# Side-chain changes in a minibinder against FliS

The target is the flagellar export chaperone FliS, from Bacillota.

Target sequence: MNDPYKNYKDNSINTMTRGEQLILLLDKAVQRLTIVSLMMEDGNFTEAIINLNKTRDIFNYLMACLDKKFEFATDLLQLYSFINAEIVKAAGKKDKTAIDNLIPIVIELRDTWKEAEKLARINK

Starting minibinder sequence: MTEEEIIKFLLNHINTIISIVDEQIKDAKEKGTASEETIKRLEELKAILESIAEYLKKGDYEAFLL

Folding the sequences together gives this model.
Amino acid sequence: MNDPYKNYKDNSINTMTRGEQLILLLDKAVQRLTIVSLMMEDGNFTEAIINLNKTRDIFNYLMACLDKKFEFATDLLQLYSFINAEIVKAAGKKDKTAIDNLIPIVIELRDTWKEAEKLARINK
Amino acid sequence: MTEEEIIKFLLNHINTIISIVDEQIKDAKEKGTASEETIKRLEELKAILESIAEYLKKGDYEAFLL
């Protein structure tokens, strides 16, 4: 019942690299922000805020995963923190434009991680 | 594919984000309704992205994977 789904889920997570997991999370963030934009256009702010909170959870997780002893990790922490702050402000103001402005930024960030993961595979 | 070619691809992506932010700053200024705080926050984001681009130029891309 729950056992086959748990085993499948556990095996998928165990076979993904850290880079692949990061890309999946950023892709989920893009999907949620896109849905939020549509929900806000329809006036469905209750469901939009729920999805924004789930998006914040993604960026909170990304910040928690950073190894802060690397100097470059500080810049990434600042970037993820900025995105979360914009999500909080957009949720409070019901600001669709702020969400629409974030979407292309998160898309390019995802694509940046895709190139970084590709580089890690080539050099391994 | 060389390390230099891969770094170039990563820089292109970061520079694309910087260009997107620049357009948002320009648009906010043209509308004349954006607060000084909003423009300052966008300029702070641009500075963060420029710092990331600088580290990539030094070949320090492994931090993206950590």

Every structure and every verdict on binding here comes from computation, not from experiment.

## 1. Ile52 to His

Changing binder Ile52 to His ranks worse than the template, meaning the best design so far, which here is the starting sequence. Ile52 sits in the binder's second helix and rests against the target's Phe72 and Asp75. With histidine, the model cannot place the binder reliably. A flat, polar ring is probably a poor substitute for branched hydrocarbon beside Phe72, and isoleucine stays.

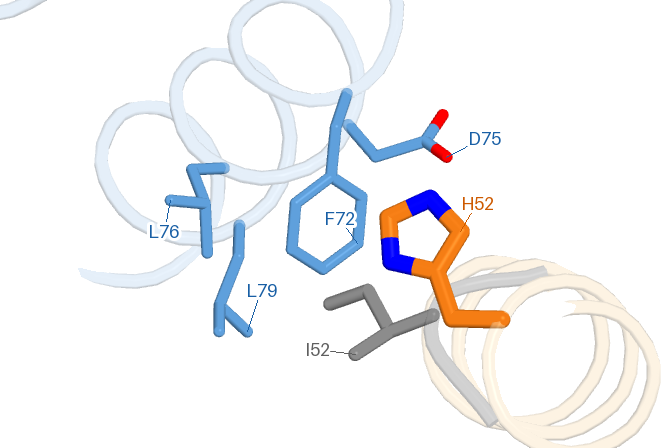
Ile52 to His, with the variant laid onto the earlier pose, showing the old side chain in gray, the new one in orange and target Phe72, Asp75, Leu76 and Leu79 in blue. In every panel, a dashed line is a polar contact in that particular model; the description keeps to bonds found in a majority of the models.

## 2. Ile48 to Arg

With Arg in place of binder Ile48, the ranking is essentially unchanged. Isoleucine, also in the second helix, lies against target Gln78 and Leu79. Arginine keeps Gln78, gives up Leu79 and forms a salt bridge with target Asp75.

Elsewhere, binder Ile6 reaches target Lys118 and Ile122, while binder Phe64 leaves target Leu76 and binder Leu66 leaves target Phe70. The gains and losses appear to cancel, and the change is not kept.

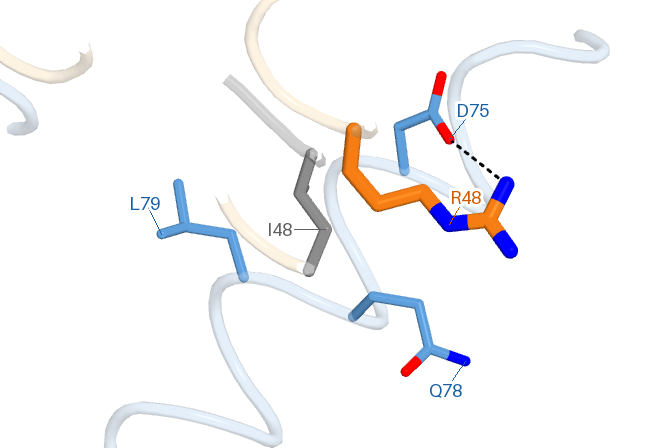
Ile48 to Arg, with target Asp75, Gln78 and Leu79.

## 3. Leu65 to Ile

Swapping binder Leu65 for Ile has a neutral predicted effect. In the loop at the binder's C-terminus, both isomers touch target Ala116 and Ala120, so the position of the branch seems to matter little. A hydrogen bond from binder Tyr55 to target Glu71 disappears at no evident cost. The template keeps leucine.

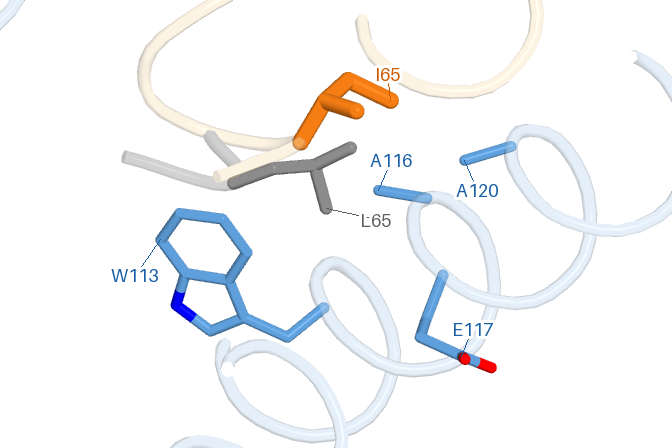
Leu65 to Ile, with target Trp113, Ala116, Glu117 and Ala120.

## 4. Leu10 to Ile

The modelled interface improves when binder Leu10 becomes Ile. From the first helix, leucine touches target Ala116, whereas isoleucine covers both Ala116 and Glu115. Branching closer to the backbone may suit this stretch of target helix better.

Binder Glu3 also settles against target Leu119. The shifts at binder Ile6, Phe64 and Leu66 seen in step 2 recur, but they brought no net gain there and probably do not explain this one. The Ile10 design becomes the template.

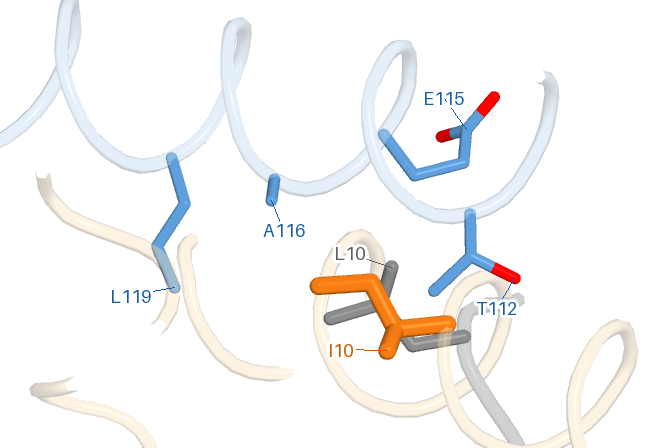
Leu10 to Ile, with target Thr112, Glu115, Ala116 and Leu119.

## 5. His13 to Gln

Replacing binder His13 with Gln is expected to hurt. Histidine, in the first helix, forms a hydrogen bond with target Glu108 and lies across Asp111 and Thr112. Glutamine preserves the bond and the Thr112 contact but loses Asp111, suggesting that the ring's shape matters as well as its polarity.

The N-terminal contacts also rearrange. Binder Met1 reaches target Leu119 and Asn123, while binder Glu3 leaves Leu119 and binder Ile6 leaves target Lys118 and Ile122. Histidine is retained.

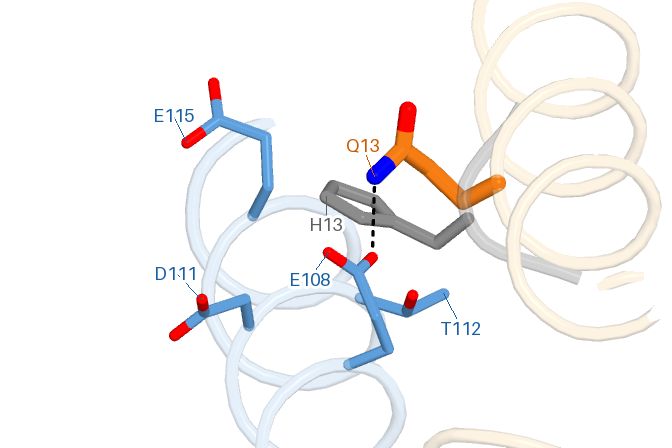
His13 to Gln, with target Glu108, Asp111, Thr112 and Glu115.

## 6. Ile20 to Asp

The change from Ile20 to Asp in the binder's first helix ranks far lower. Isoleucine rests on target Pro104, and the aspartate variant has no dependable binding geometry. A likely cause is that a carboxylate must shed water to sit against a nonpolar proline ring and gets nothing in return. The template keeps Ile20.

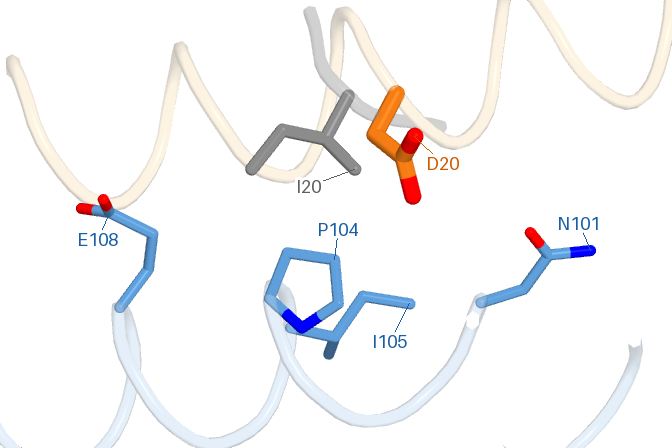
Ile20 to Asp, with target Asn101, Pro104, Ile105 and Glu108.

## 7. Glu3 to Tyr

For binder Glu3 to Tyr, the predicted effect is negative. Glutamate, near the start of the first helix, leans on target Leu119, presumably through its methylene groups. Tyrosine offers more nonpolar surface yet finds no lasting partner, perhaps because its rigid ring cannot follow the same path. At the other end of the chain, binder Glu62 loses target Phe70. The change is dropped.

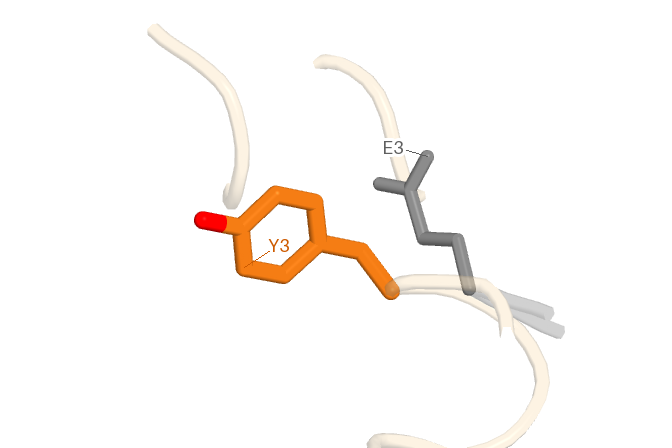
Glu3 to Tyr, with the old binder laid onto the new pose and no target residue near enough to draw.

## 8. Ile17 to Phe

Putting Phe at binder Ile17 makes the modelled interface deteriorate sharply. Isoleucine, midway along the first helix, fits against target Ile105 and Glu108. With phenylalanine, the arrangement of the complex becomes uncertain. Both residues are hydrophobic, so the likelier problem is shape: the ring may need more room than the facing helices allow. Ile17 stays.

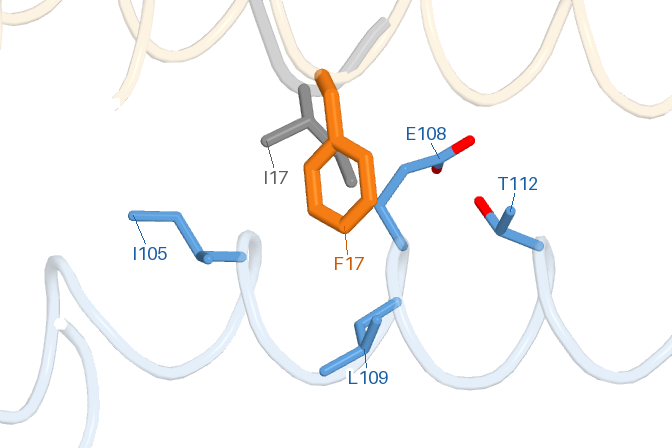
Ile17 to Phe, with target Ile105, Glu108, Leu109 and Thr112.

## 9. Ala63 to Glu

Binder Ala63 to Glu ranks lower than the template. The alanine methyl, in the C-terminal loop, touches target Phe72, while the glutamate variant cannot be positioned with confidence. Extra bulk may crowd the aromatic ring, and bringing a charge into that nonpolar contact could add to the cost. The change is not adopted.

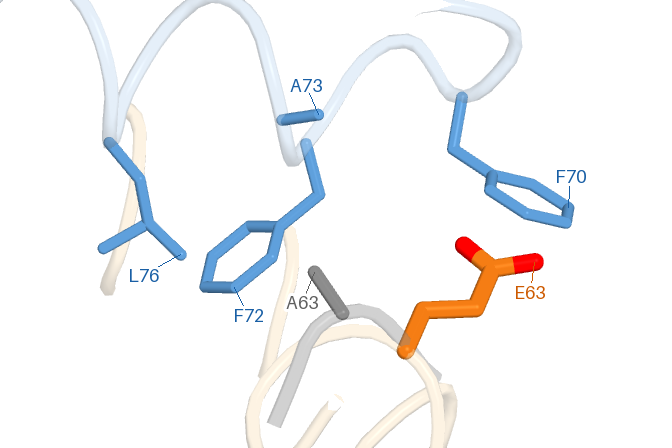
Ala63 to Glu, with target Phe70, Phe72, Ala73 and Leu76.

## 10. Ala63 to Thr

Threonine in place of binder Ala63 also ranks worse. It fails to hold alanine's contact with target Phe72, and neighbouring binder Glu62 comes away from target Phe70. Since threonine is uncharged, charge alone cannot account for both results here. Both replacements are larger and more polar than alanine, which suggests that a small nonpolar residue suits the loop. Alanine remains.

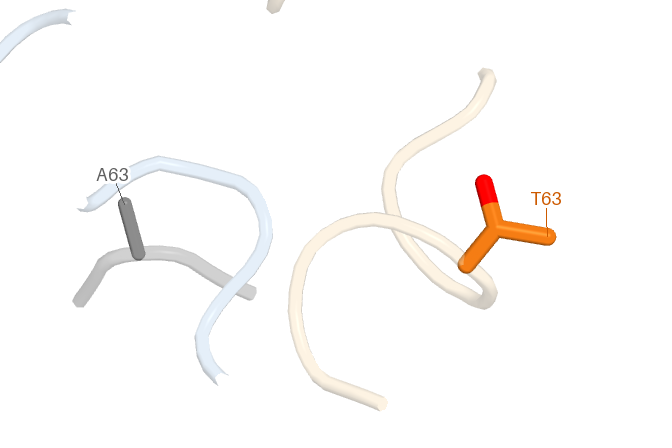
Ala63 to Thr, with the old binder laid onto the new pose and no target residue within drawing range.

## 11. Ile14 to Ala

Trimming binder Ile14 to Ala has a negative predicted effect. From the first helix, isoleucine sits against target Thr112, which alanine only grazes. Binder Ile17, Ile48 and Tyr55 also lose interactions with target Ile105, Leu79 and Glu71, respectively.

Binder Tyr61 picks up target Ala120 and Asn123, and binder Ile10 reaches target Leu119, but these gains do not compensate. The bulk of Ile14 may help seat both binder helices, and the template keeps it.

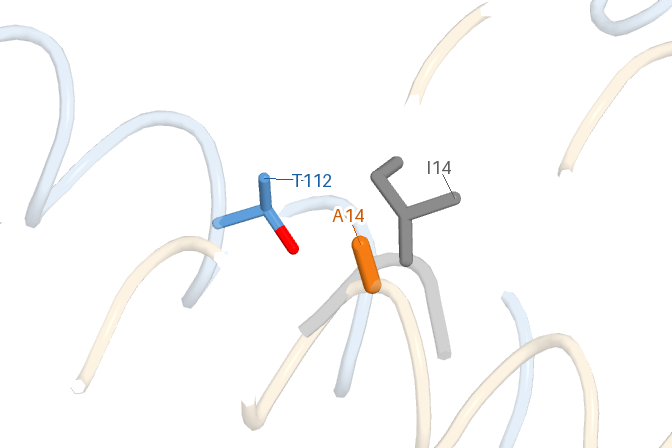
Ile14 to Ala, with target Thr112.

## 12. Glu3 to Asp

Shortening binder Glu3 to Asp is expected to hurt. The charge is the same, but the contact with target Leu119 is gone. Binder Ile6 also releases target Lys118 and Ile122, and binder Glu62 leaves target Phe70, although binder Val21 now touches target Ile105.

Neither aspartate nor tyrosine holds on to Leu119, so glutamate's combination of length and flexibility may be what counts. Glu3 stays.

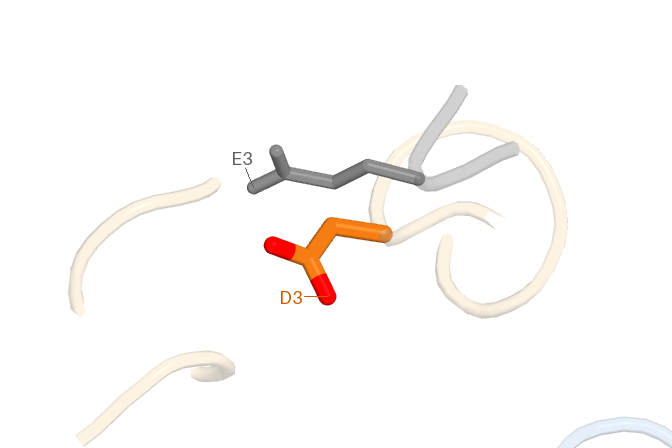
Glu3 to Asp, with the old binder laid onto the new pose and no target residue close enough to show.

## 13. Phe64 to Ser

The modelled interface deteriorates with binder Phe64 changed to Ser. From the C-terminal loop, phenylalanine reaches target Phe72, Thr112, Trp113 and Ala116, bridging a target loop and helix. Serine touches only target Phe70, and binder Tyr55 loses both its packing and its hydrogen bond with target Glu71. A small polar side chain presumably leaves this largely hydrophobic site unfilled. Phenylalanine is retained.

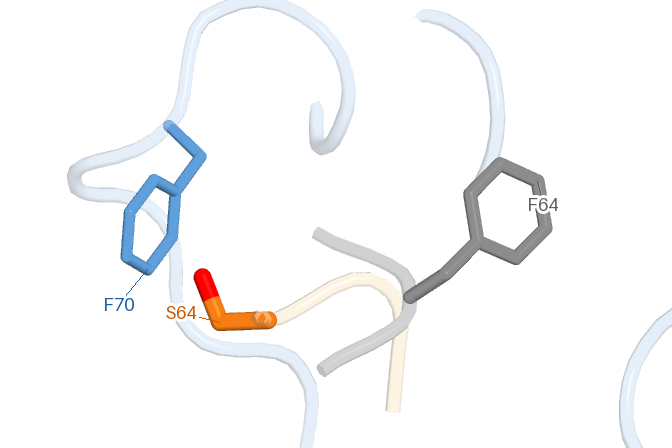
Phe64 to Ser, with the old binder laid onto the new pose and target Phe70 drawn.

## 14. Ile10 to Asp

Changing binder Ile10 to Asp ranks lower. Isoleucine covers target Glu115 and Ala116, whereas aspartate leaves the binder without a trustworthy placement. It removes hydrocarbon from beside Ala116 and would bring a negative charge close to Glu115. Together with step 4, this points to a nonpolar site that is sensitive to shape. The template keeps Ile10.

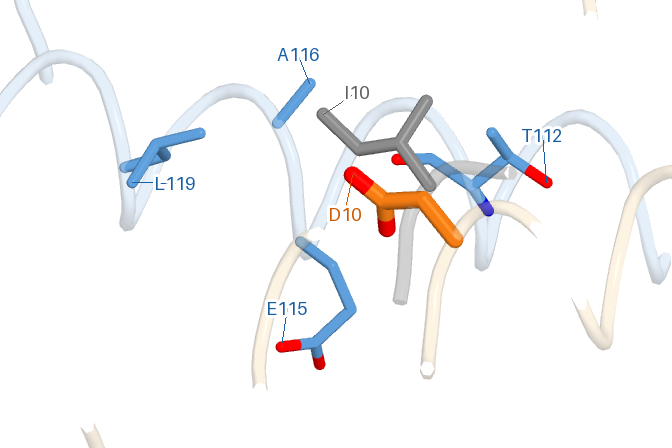
Ile10 to Asp, with target Thr112, Glu115, Ala116 and Leu119.

## 15. Glu44 to Lys

Changing binder Glu44 to Lys is expected to help. Neither side chain at this position in the second helix makes a persistent contact with the target, so the contacts do not explain the gain. One possibility is a longer-range electrostatic benefit, since the target surface facing this helix includes Asp75 and Glu86. Lys44 joins Ile10 in the template.

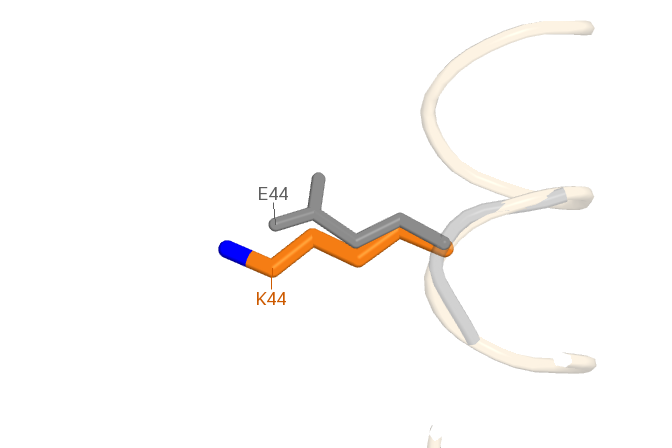
Glu44 to Lys, with no target residue near enough to draw.

## 16. Ile52 to Arg

With binder Ile52 changed to Arg, the design ranks far worse. Isoleucine's contacts with target Phe72 and Asp75 give way to a complex whose geometry is unresolved. Arginine could in principle pair with Asp75, as it does from position 48, but no benefit appears. As with histidine, the likely difficulty is fitting a bulkier, polar group where compact hydrocarbon sits. Ile52 stays.

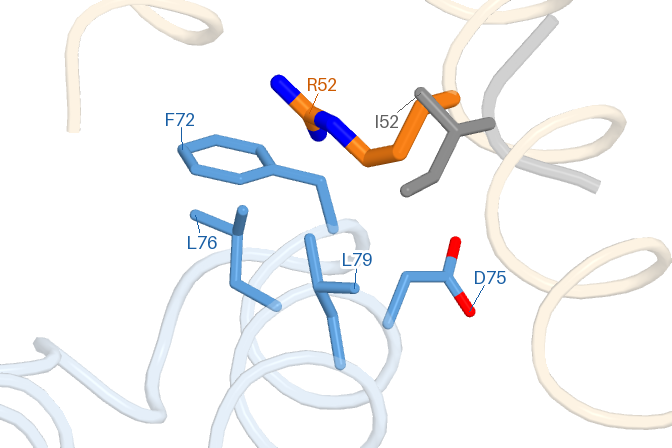
Ile52 to Arg, with target Phe72, Asp75, Leu76 and Leu79.

## 17. Phe9 to Lys

The modelled interface improves greatly when binder Phe9 becomes Lys. Both residues lie against target Glu115 from the first helix. Lysine's positive charge may complement that acidic neighbour better than an aromatic ring does, although no salt bridge is seen and the like-charged target Lys118 is close.

Binder Ile6 gains target Glu115 and binder Ile7 gains target Leu119, while binder Arg41 leaves target Phe82. Better seating of the first helix may therefore contribute. Lys9 is carried forward.

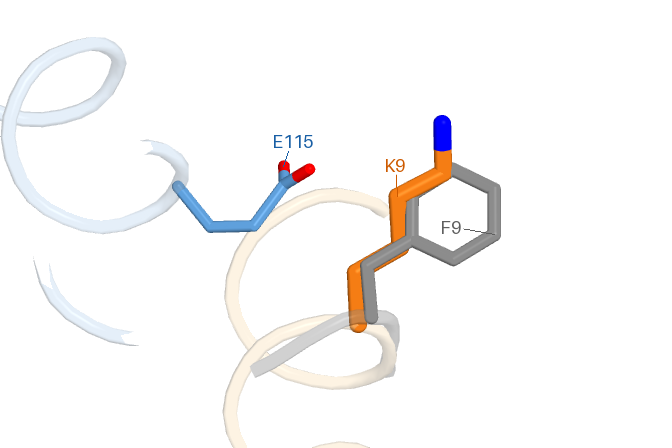
Phe9 to Lys, with target Glu115.

## What the predictions favor for FliS

The best design combines Leu10 to Ile, Glu44 to Lys and Phe9 to Lys. It ranks far higher than the starting design, and its interface is predicted with confidence.

Final sequence: MTEEEIIKKILNHINTIISIVDEQIKDAKEKGTASEETIKRLEKLKAILESIAEYLKKGDYEAFLL

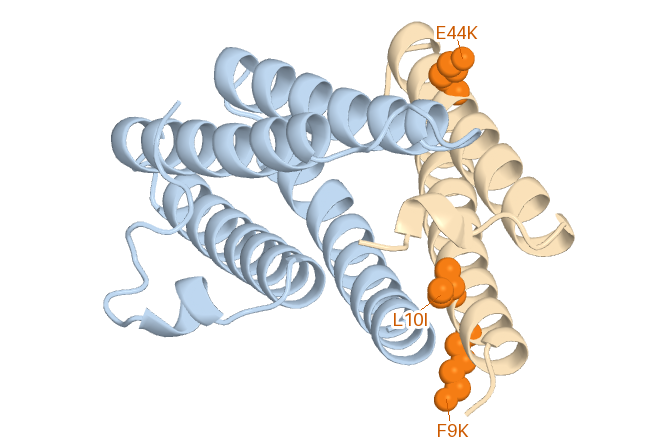
The final complex, with the target in pale blue, the binder in pale orange and the side chains that differ from the start as orange spheres.

Along the target helix from Asn101 to Ile122, the predictions favor branched aliphatic side chains on the binder's first helix: Ile10 against Glu115 and Ala116, Ile14 against Thr112, Ile17 against Ile105 and Glu108, and Ile20 against Pro104. Binder His13 supplies both a hydrogen bond to target Glu108 and broad packing. Toward the N-terminus, lysine is preferred to phenylalanine at binder position 9, and glutamate to aspartate or tyrosine at position 3.

On the binder's second helix, position 52 favors compact hydrocarbon beside target Asp75, position 48 accepts isoleucine or arginine, and position 44 prefers lysine to glutamate. Binder Arg41 pairs with target Glu86 and binder Ser51 forms a hydrogen bond with Asp75, though neither is tested by a change. The C-terminal loop does best with a small residue at 63 and a large aromatic at 64, against target Phe72 and Trp113, while leucine and isoleucine serve equally at 65.

The changes to avoid, by these predictions, are acidic residues at binder positions 10, 20 and 63, bulky polar residues at 52, added bulk at 17 or 63, and loss of bulk at 14 or 64. New charges fare best where they leave the close nonpolar packing intact.